# Fitting a nanobody to the helices of a phage protein

The starting design is a nanobody that lies against a mostly helical surface of its target, a phage protein from Gammaproteobacteria. Every structure here is computed, and every verdict on binding comes from a prediction about the interface, not a measurement.

Target sequence: MTREQIKEMMDAYLKAEMEILQGKSITFNGQSMTMENLSEIRKGREYWERRYSQSSTSSRKSPGYKLARF

Starting nanobody: QVQLVESGGALVQPGGSLRLSCAASGFTEGIYIMSWYRQAPGKEREWVAAILSIGSVTSYEDSVKGRFTISRDDARNTVYLQMNSLKPEDTAVYYCARIDLRSRTTDYYWGQGTQVTVSS

Predicted complex (target, then binder):
């Protein structure tokens, strides 16, 4: 996915989160979503925020233990 | 101390316009939602409009679409509600609210409200 596509996903989750926090029932990704689904929407937003942040850094196949930092 | 202060409420005739302001102070930075709610006498508080702190993402309750516009001025930490083509059913106390998106609570920060009365 391009950086622009990742940003589009992040923005879609931000809008969905905003709307259900106002008490709306929305259709998102073909599913009806309400306040009951807030946790799922927030997980999606956090995932795409991380993807967007990672797409701007050039981090690559450096040894994986660098990312684990144990 | 965090504070939201609404202003701009008034008595207007049907078809008139008003602009409400919500000045915010004392909040930490971050991604958040600013919203307008309203409450008519004897009724439950209802959502009117919302805007994200980043980008140009807005959303409106169906009965106000095309008549109301929410906007923000980040330099003044102020959110506006431009209300046009006002109707008697828009009569309410209008509240400004803030929700931080990095919080997992459902608690809102609320202002004290500003009265809008639409009457001939």
């Amino acid at each position: 996915m391009t950086r622009e596509q990742i940003k589009e996903m992040m923005d879609a989750y931000l809008k969905a989160e905003m709307e259900i926090l106002q008490g709306k029932s929305i259709t998102f990704n073909g599913q009806s979503m309400t306040m009951e689904n807030l946790s799922e929407i927030r997980k999606g937003r956090e995932y795409w925020e991380r993807r967007y942040s990672q797409s701007s850094t050039s981090s690559r196949k450096s040894p994986g233990y660098k990312l684990a930092r144990f | 101390q965090v504070q939201l202060v609404e202003s701009g409420g008034a008595l207007v005739q049907p078809g008139g316009s008003l602009r409400l302001s919500c000045a915010a102070s004392g909040f930490t930075e971050g991604i958040y939602i600013m919203s307008w709610y309203r409450q008519a006498p004897g009724k439950e508080r209802e959502w009117v409009a919302a805007i994200l702190s980043i980008g140009s993402v807005t959303s409106y309750e169906d009965s106000v679409k095309g008549r109301f516009t929410i906007s923000r001025d980040d330099a003044r930490n102020t959110v506006y509600l431009q209300m046009n083509s006002l109707k008697p059913e828009d009569t309410a106390v209008y509240y400004c609210a803030r929700i931080d998106l990095r919080s997992r609570t459902t608690d809102y920060y609320w202002g004290q409200g500003t009265q809008v009365t639409v009457s001939s």

Numbering runs sequentially along each chain, without an antibody scheme. The binder's Ile33 in CDR1 and Ala50 and Leu52 in CDR2 gather around target Met18, with Leu52 also covering target Leu14. Binder Ser35, Tyr37 and Trp47 hydrogen-bond to target Gln22, while CDR3 reaches the target's Glu17, Leu21, Met35, Arg45 and Glu46. Each round makes swaps in the parent, the best design so far, and is judged against it.

## CDR2 and CDR3 along the Met18 helix

What happens on changing Ala50 to Pro in CDR2? The swap is predicted to be tolerated, and the parent stays. Alanine rests against target Met18 and Gln22, but the proline variant cannot be placed reliably, so contacts do not explain the tie.

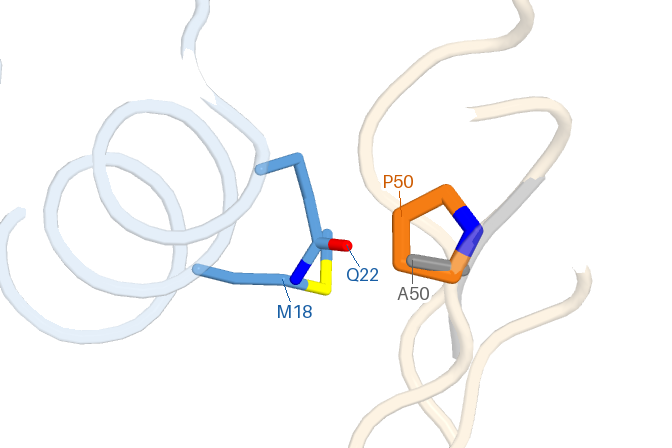
Ala50 to Pro laid onto the parent's pose, with the old side chain gray, the new one orange, and target Met18 and Gln22 blue. Dashes in these pictures mark polar contacts in a single prediction; some don't hold up in repeat predictions, and the text doesn't count them.

How about Ala50 to Val and Thr58 to Val in CDR2, with Ile99 to Val and Arg104 to Gln in CDR3? This set is predicted to be damaging and is dropped. The original residues meet target Met18, Gln22, Lys15, Leu21 and Glu46. With no dependable model of the variant, the blame cannot be assigned.

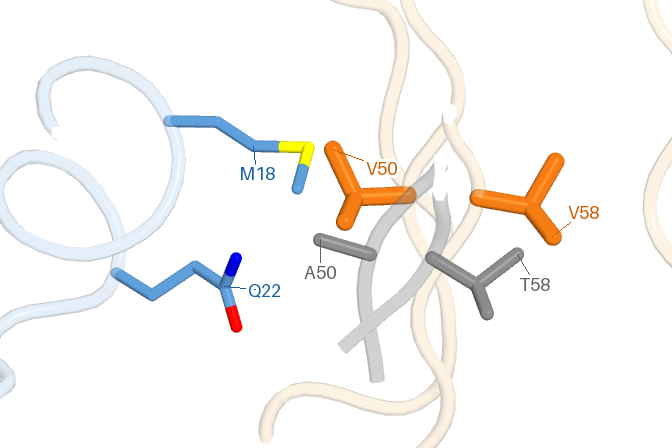
Ala50 to Val and Thr58 to Val, with target Met18 and Gln22.

What comes of Ile54 to Tyr in CDR2 together with Ile99 to Met? The pair is predicted to be tolerated, without displacing the parent. Ile54 only grazes target Leu14, whereas tyrosine lies against Met10 and Leu14 and hydrogen-bonds to Lys7. Methionine keeps the contact with target Leu21. Elsewhere, binder Ser35 and Ser59 lose hydrogen bonds, which may offset the gains.

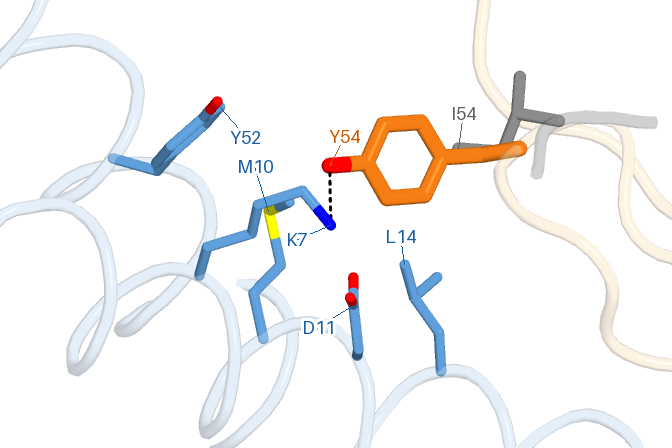
Ile54 to Tyr, with the target's Lys7, Met10, Asp11, Leu14 and Tyr52.

Does Thr58 to Tyr make a difference? It is predicted to be tolerated, and the parent remains. The backbone hydrogen bond to target Lys15 gives way to glancing contact with Lys15 and Met18. Some packing and a salt bridge also vanish elsewhere, so the contacts alone would suggest a poorer result.

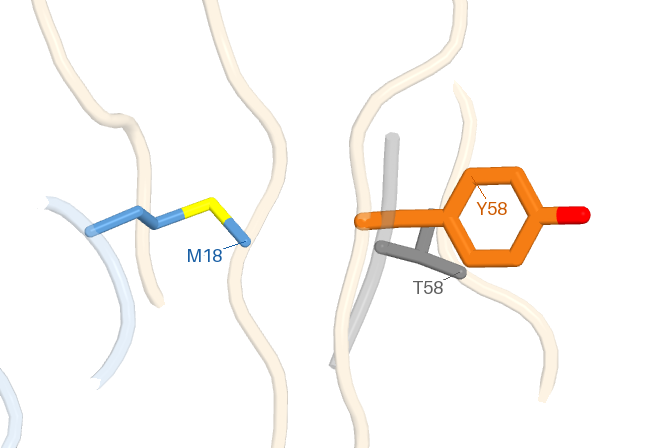
Thr58 to Tyr, with target Met18.

And Ala50 to Arg, paired with Ile99 to Val? Together they are predicted to be damaging, so neither is kept. The variant has no trustworthy pose. A long, charged arginine plausibly fits badly where alanine meets target Met18 and Gln22, but valine might also reach target Leu21 less well than isoleucine does.

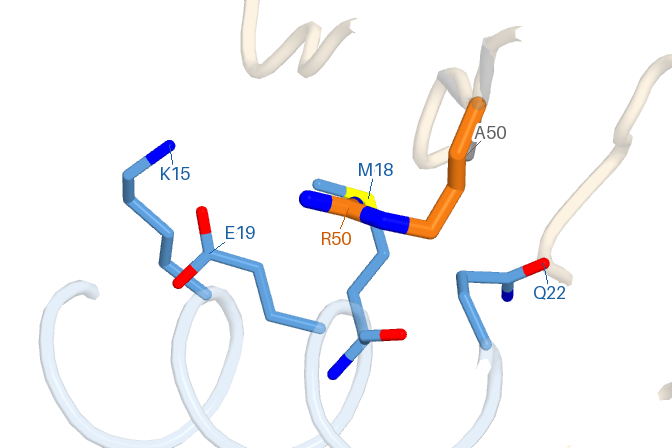
Ala50 to Arg laid onto the parent's pose, with target Lys15, Met18, Glu19 and Gln22.

## The charged edges at Arg42 and Asp11

What does Arg104 to Lys do in CDR3? Lysine is predicted to be tolerated, leaving the parent in place. The salt bridge to target Glu46 disappears, and the new side chain only brushes target Arg42. That bridge therefore seems to contribute little.

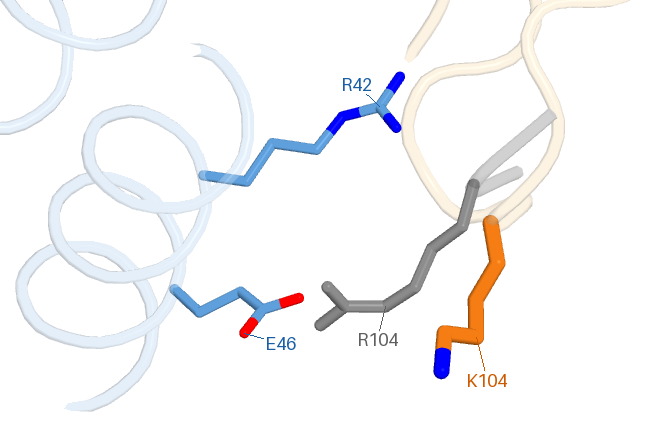
Arg104 to Lys, with target Arg42 and Glu46.

What about Arg104 to Asp, along with Gly55 to Ser in CDR2? This pair is predicted to be advantageous, and the variant becomes the parent. Serine hydrogen-bonds to target Asp11, where glycine had no lasting contact. Aspartate gives up target Glu46 and only skims Arg42, though its negative charge may suit that neighbour. The pose shifts, bringing binder Ile31 onto target Met10 and Leu14 and taking binder Leu52 off Met18. Neither swap can be credited alone.

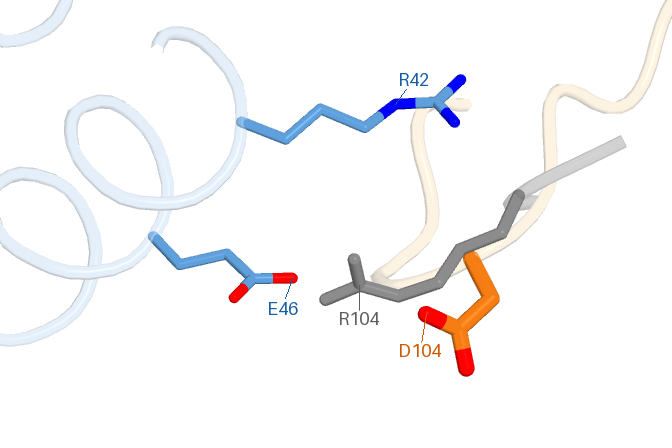
Arg104 to Asp, with target Arg42 and Glu46.

How does the new parent respond to Ser55 to Val? Valine is predicted to be damaging, so serine stays. No reliable pose emerges, but valine lacks the hydroxyl that bonds to target Asp11, and a branched hydrocarbon is probably a poor neighbour for that carboxylate.

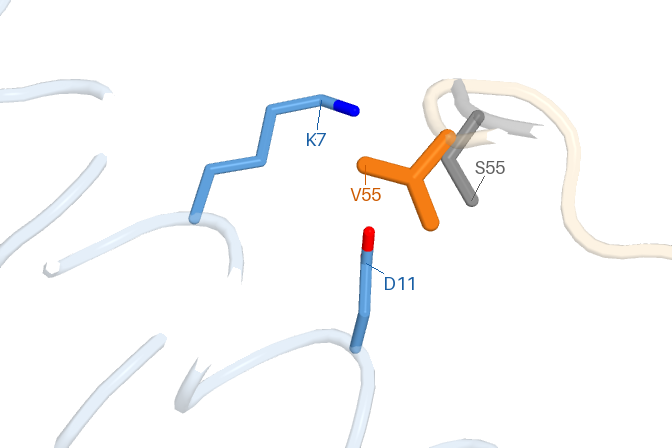
Ser55 to Val laid onto the parent's pose, with target Lys7 and Asp11.

## The Leu14 and Met18 patch and the surrounding loops

What follows from Leu52 to Pro in CDR2? The swap is predicted to be advantageous and is carried forward. Leucine lies against target Asp11 and Leu14, while proline, in a shifted pose, covers the nonpolar pair Leu14 and Met18. Binder Ile54 settles onto target Leu14 and Glu49, and the backbone of binder Arg102 bonds to target Arg42, although binder Ile31 and Ala50 lose some packing. The compact, rigid ring may help the loop seat itself.

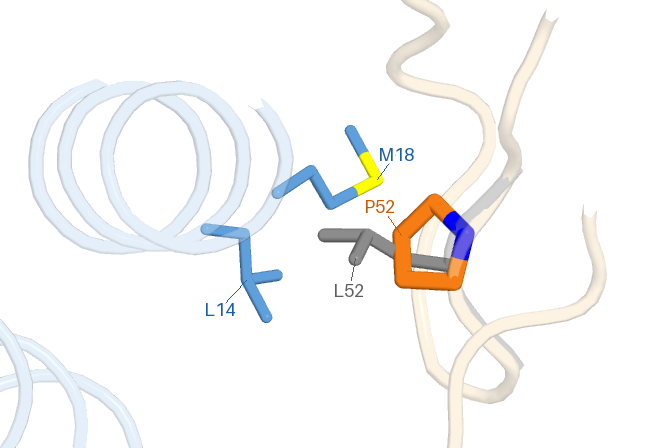
Leu52 to Pro, with the parent laid onto the variant's pose beside target Leu14 and Met18.

Does Thr105 to Tyr in CDR3 change anything? It is predicted to be tolerated, and the parent is retained. A backbone hydrogen bond to target Arg42 fades to slight contact, and binder Thr106 leaves target Leu21, both at no evident cost.

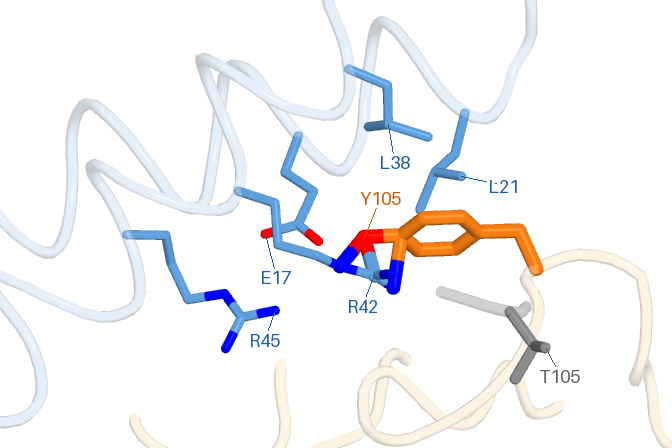
Thr105 to Tyr, with the parent laid onto the variant's pose beside target Glu17, Leu21, Leu38, Arg42 and Arg45.

What is the effect of Ser56 to Asp in CDR2? Aspartate is predicted to be advantageous and joins the parent. Neither residue touches the target consistently, so the contacts offer no explanation. An effect on loop shape or longer-range electrostatics is only a possibility.

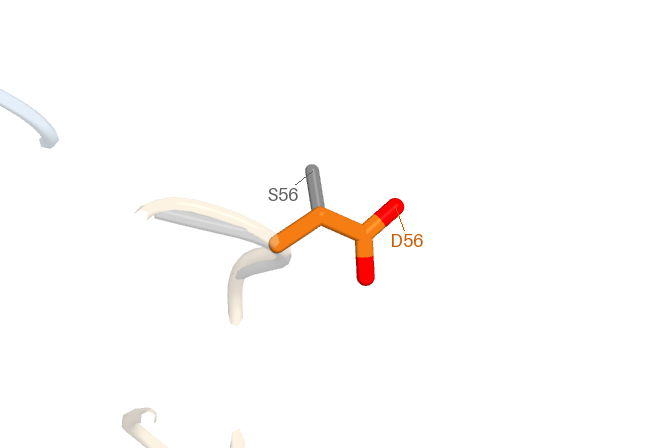
Ser56 to Asp, with no target residue near enough to draw.

How does Ser53 to Asn fare in the same loop? This swap is predicted to be tolerated but is not adopted. Serine has no regular partner, and asparagine merely grazes target Ala68, while binder Ile54 slips off target Glu49.

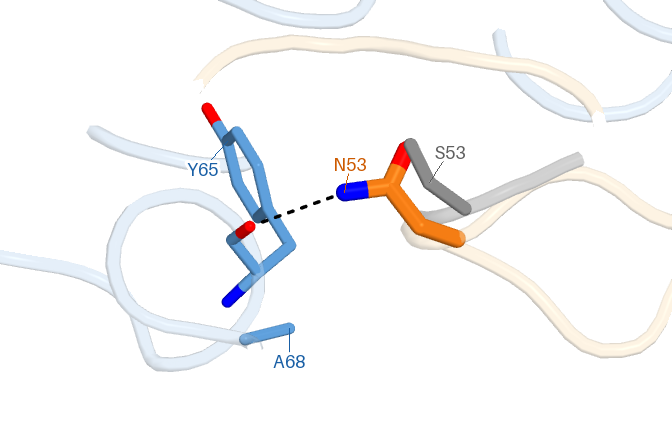
Ser53 to Asn, with target Tyr65 and Ala68.

What if the swap is Pro52 to Lys? It is predicted to be severely damaging, and proline stays. The binder takes a different pose, in which lysine forms a salt bridge with target Glu49 but lies near the like charge of target Arg45. The bridge apparently cannot repay the loss of proline's fit on Leu14 and Met18.

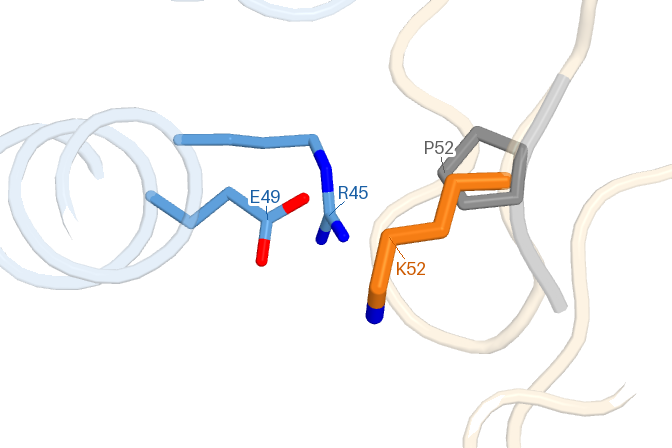
Pro52 to Lys, with the parent laid onto the variant's pose beside target Arg45 and Glu49.

Where does a round combining Pro52 to Leu, Thr58 to Trp, Arg102 to Asp and Thr106 to Val lead? The combination is predicted to be very damaging and is discarded. Leucine keeps target Leu14 but misses Met18, and binder Ile54 loses its packing. Tryptophan, like threonine, hardly engages. Both CDR3 swaps lose hydrogen bonds to target Arg42, though valine adds contact with target Met35. Removing proline probably contributes, but its share is not isolated.

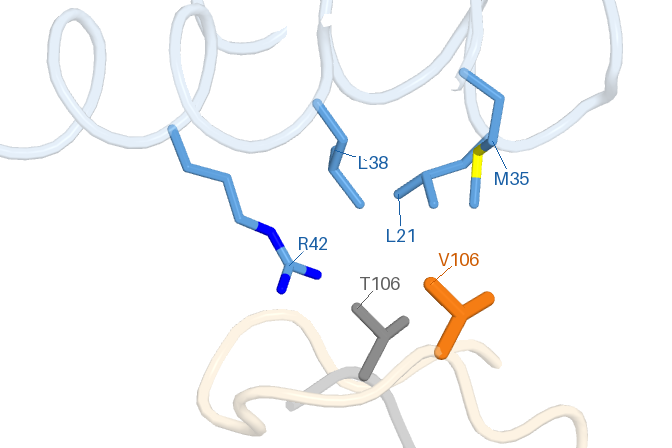
Thr106 to Val, with target Leu21, Met35, Leu38 and Arg42.

## CDR3 near Glu17 and Arg42

Do Ser53 to Asn and Thr105 to Tyr behave differently together? The pair is predicted to be tolerated, like each alone, and the parent is unchanged. Asparagine brushes target Lys66 and tyrosine brushes target Arg42. Threonine's backbone bond to Arg42 is lost, as is binder Ile54's contact with target Glu49.

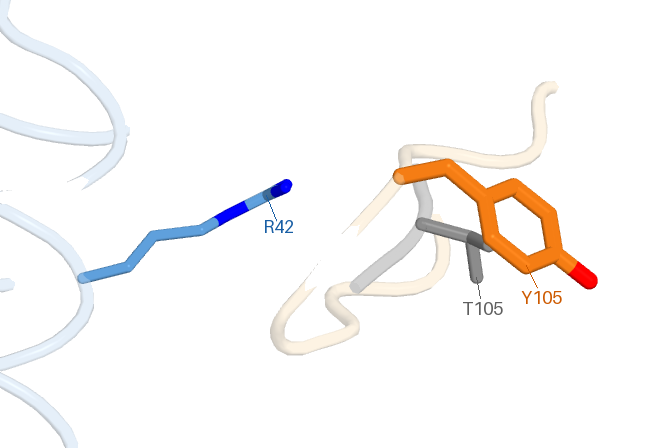
Thr105 to Tyr, with target Arg42.

What about Asp107 to Tyr, further along CDR3? It is predicted to be tolerated and is not carried on. Neither side chain holds a contact with the target, which probably explains why such different chemistry matters so little.

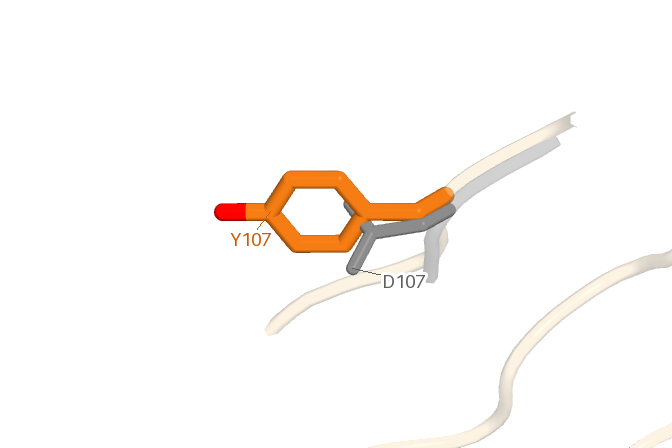
Asp107 to Tyr, with no target residue within drawing range.

What happens when Ser53 to Asn and Thr105 to Tyr come with Ile99 to Leu and Arg102 to Gly? The set is predicted to be advantageous, and all four enter the parent. Tyr105 trades threonine's backbone bond for a seat among target Glu17, Leu21, Leu38 and Arg42, with a hydrogen bond to Glu17. Binder positions 102 and 106 also lose bonds to Arg42, while the backbone of binder Leu101 gains one. Asn53 has no steady partner, and Leu99 and Gly102 make only faint contact.

Since Asn53 and Tyr105 together brought no gain, Leu99, Gly102 or both seem necessary. Glycine's flexibility may let the loop seat the aromatic ring, but no variant tests that separately.

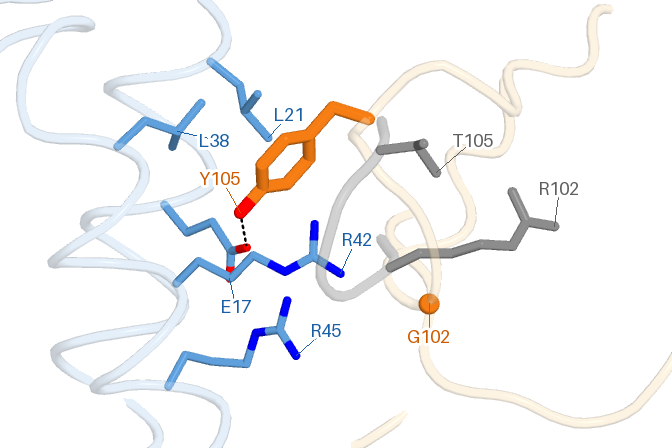
Thr105 to Tyr and Arg102 to Gly, with target Glu17, Leu21, Leu38, Arg42 and Arg45.

## CDR2 over Leu14, Met18 and Glu19

How does Pro52 to Phe turn out? Phenylalanine is predicted to be highly damaging, so the parent stands. It covers target Leu14 and Met18 just as proline does, and the contacts do not explain the drop. Proline's small size or backbone constraint may matter beyond its nonpolar character.

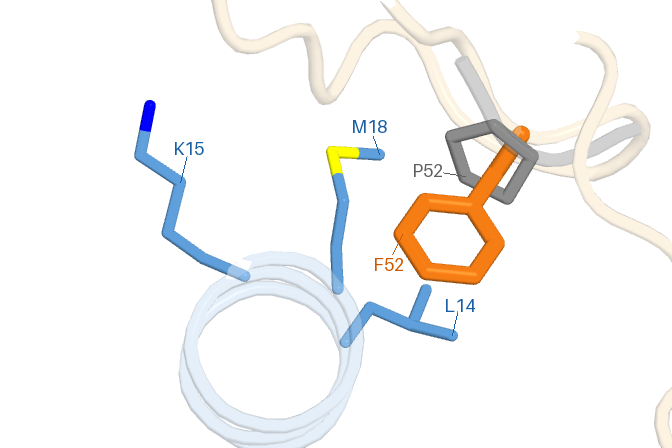
Pro52 to Phe, with target Leu14, Lys15 and Met18.

And what of Pro52 to Tyr, Val57 to Asp, Ser59 to Lys and Asp104 to Gln? These are predicted to be severely damaging as a group, and none is kept. The variant cannot be placed with confidence. Besides proline, it removes Val57 from target Asp11, Leu14 and Lys15, Ser59 from target Glu19, and the salt bridge that Asp104 now makes with target Arg42. Any of these could contribute.

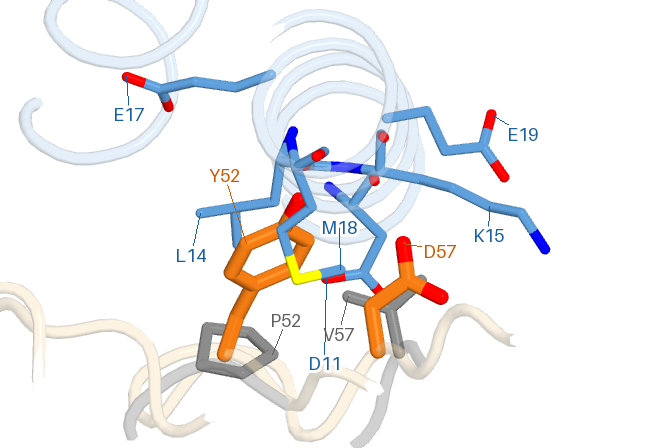
Pro52 to Tyr and Val57 to Asp laid onto the parent's pose, with target Asp11, Leu14, Lys15, Glu17, Met18 and Glu19.

## The whole interface

The best design carries Leu52 to Pro, Ser53 to Asn, Gly55 to Ser, Ser56 to Asp, Ile99 to Leu, Arg102 to Gly, Arg104 to Asp and Thr105 to Tyr. Its predicted binding is far better than the starting design's, though the modelled interface is only moderately certain.

Final nanobody: QVQLVESGGALVQPGGSLRLSCAASGFTEGIYIMSWYRQAPGKEREWVAAIPNISDVTSYEDSVKGRFTISRDDARNTVYLQMNSLKPEDTAVYYCARLDLGSDYTDYYWGQGTQVTVSS

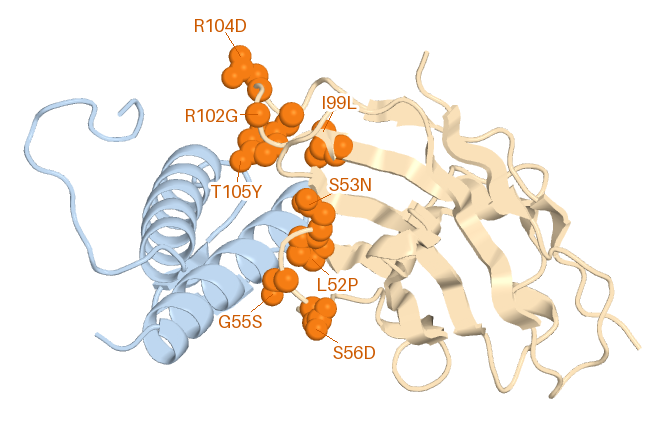
The final complex, with the target pale blue, the binder pale orange and side chains that differ from the start as orange spheres.

The predictions favor compact nonpolar cover for target Leu14 and Met18, centred on binder Pro52 and supported by Ile33, Ala50, Ile54 and Val57. Around that patch they favor hydroxyl groups, with binder Ser55, Ser59 and Tyr37 bonding to target Asp11, Glu19 and Gln22 respectively. Binder Asp56 is also favored, for no visible reason. In CDR3, the favored arrangement meets target Arg42 with backbone hydrogen bonds and an acidic residue at 104, and sets an aromatic Tyr105 against target Glu17, Leu21 and Leu38, a fit seen only alongside Leu99 and Gly102.

They disfavor bulky or positively charged replacements for Pro52, valine in place of Ser55, and possibly larger side chains at binder position 50. They also give no reason to prize an added salt bridge or aromatic ring unless the rest of the fit survives it.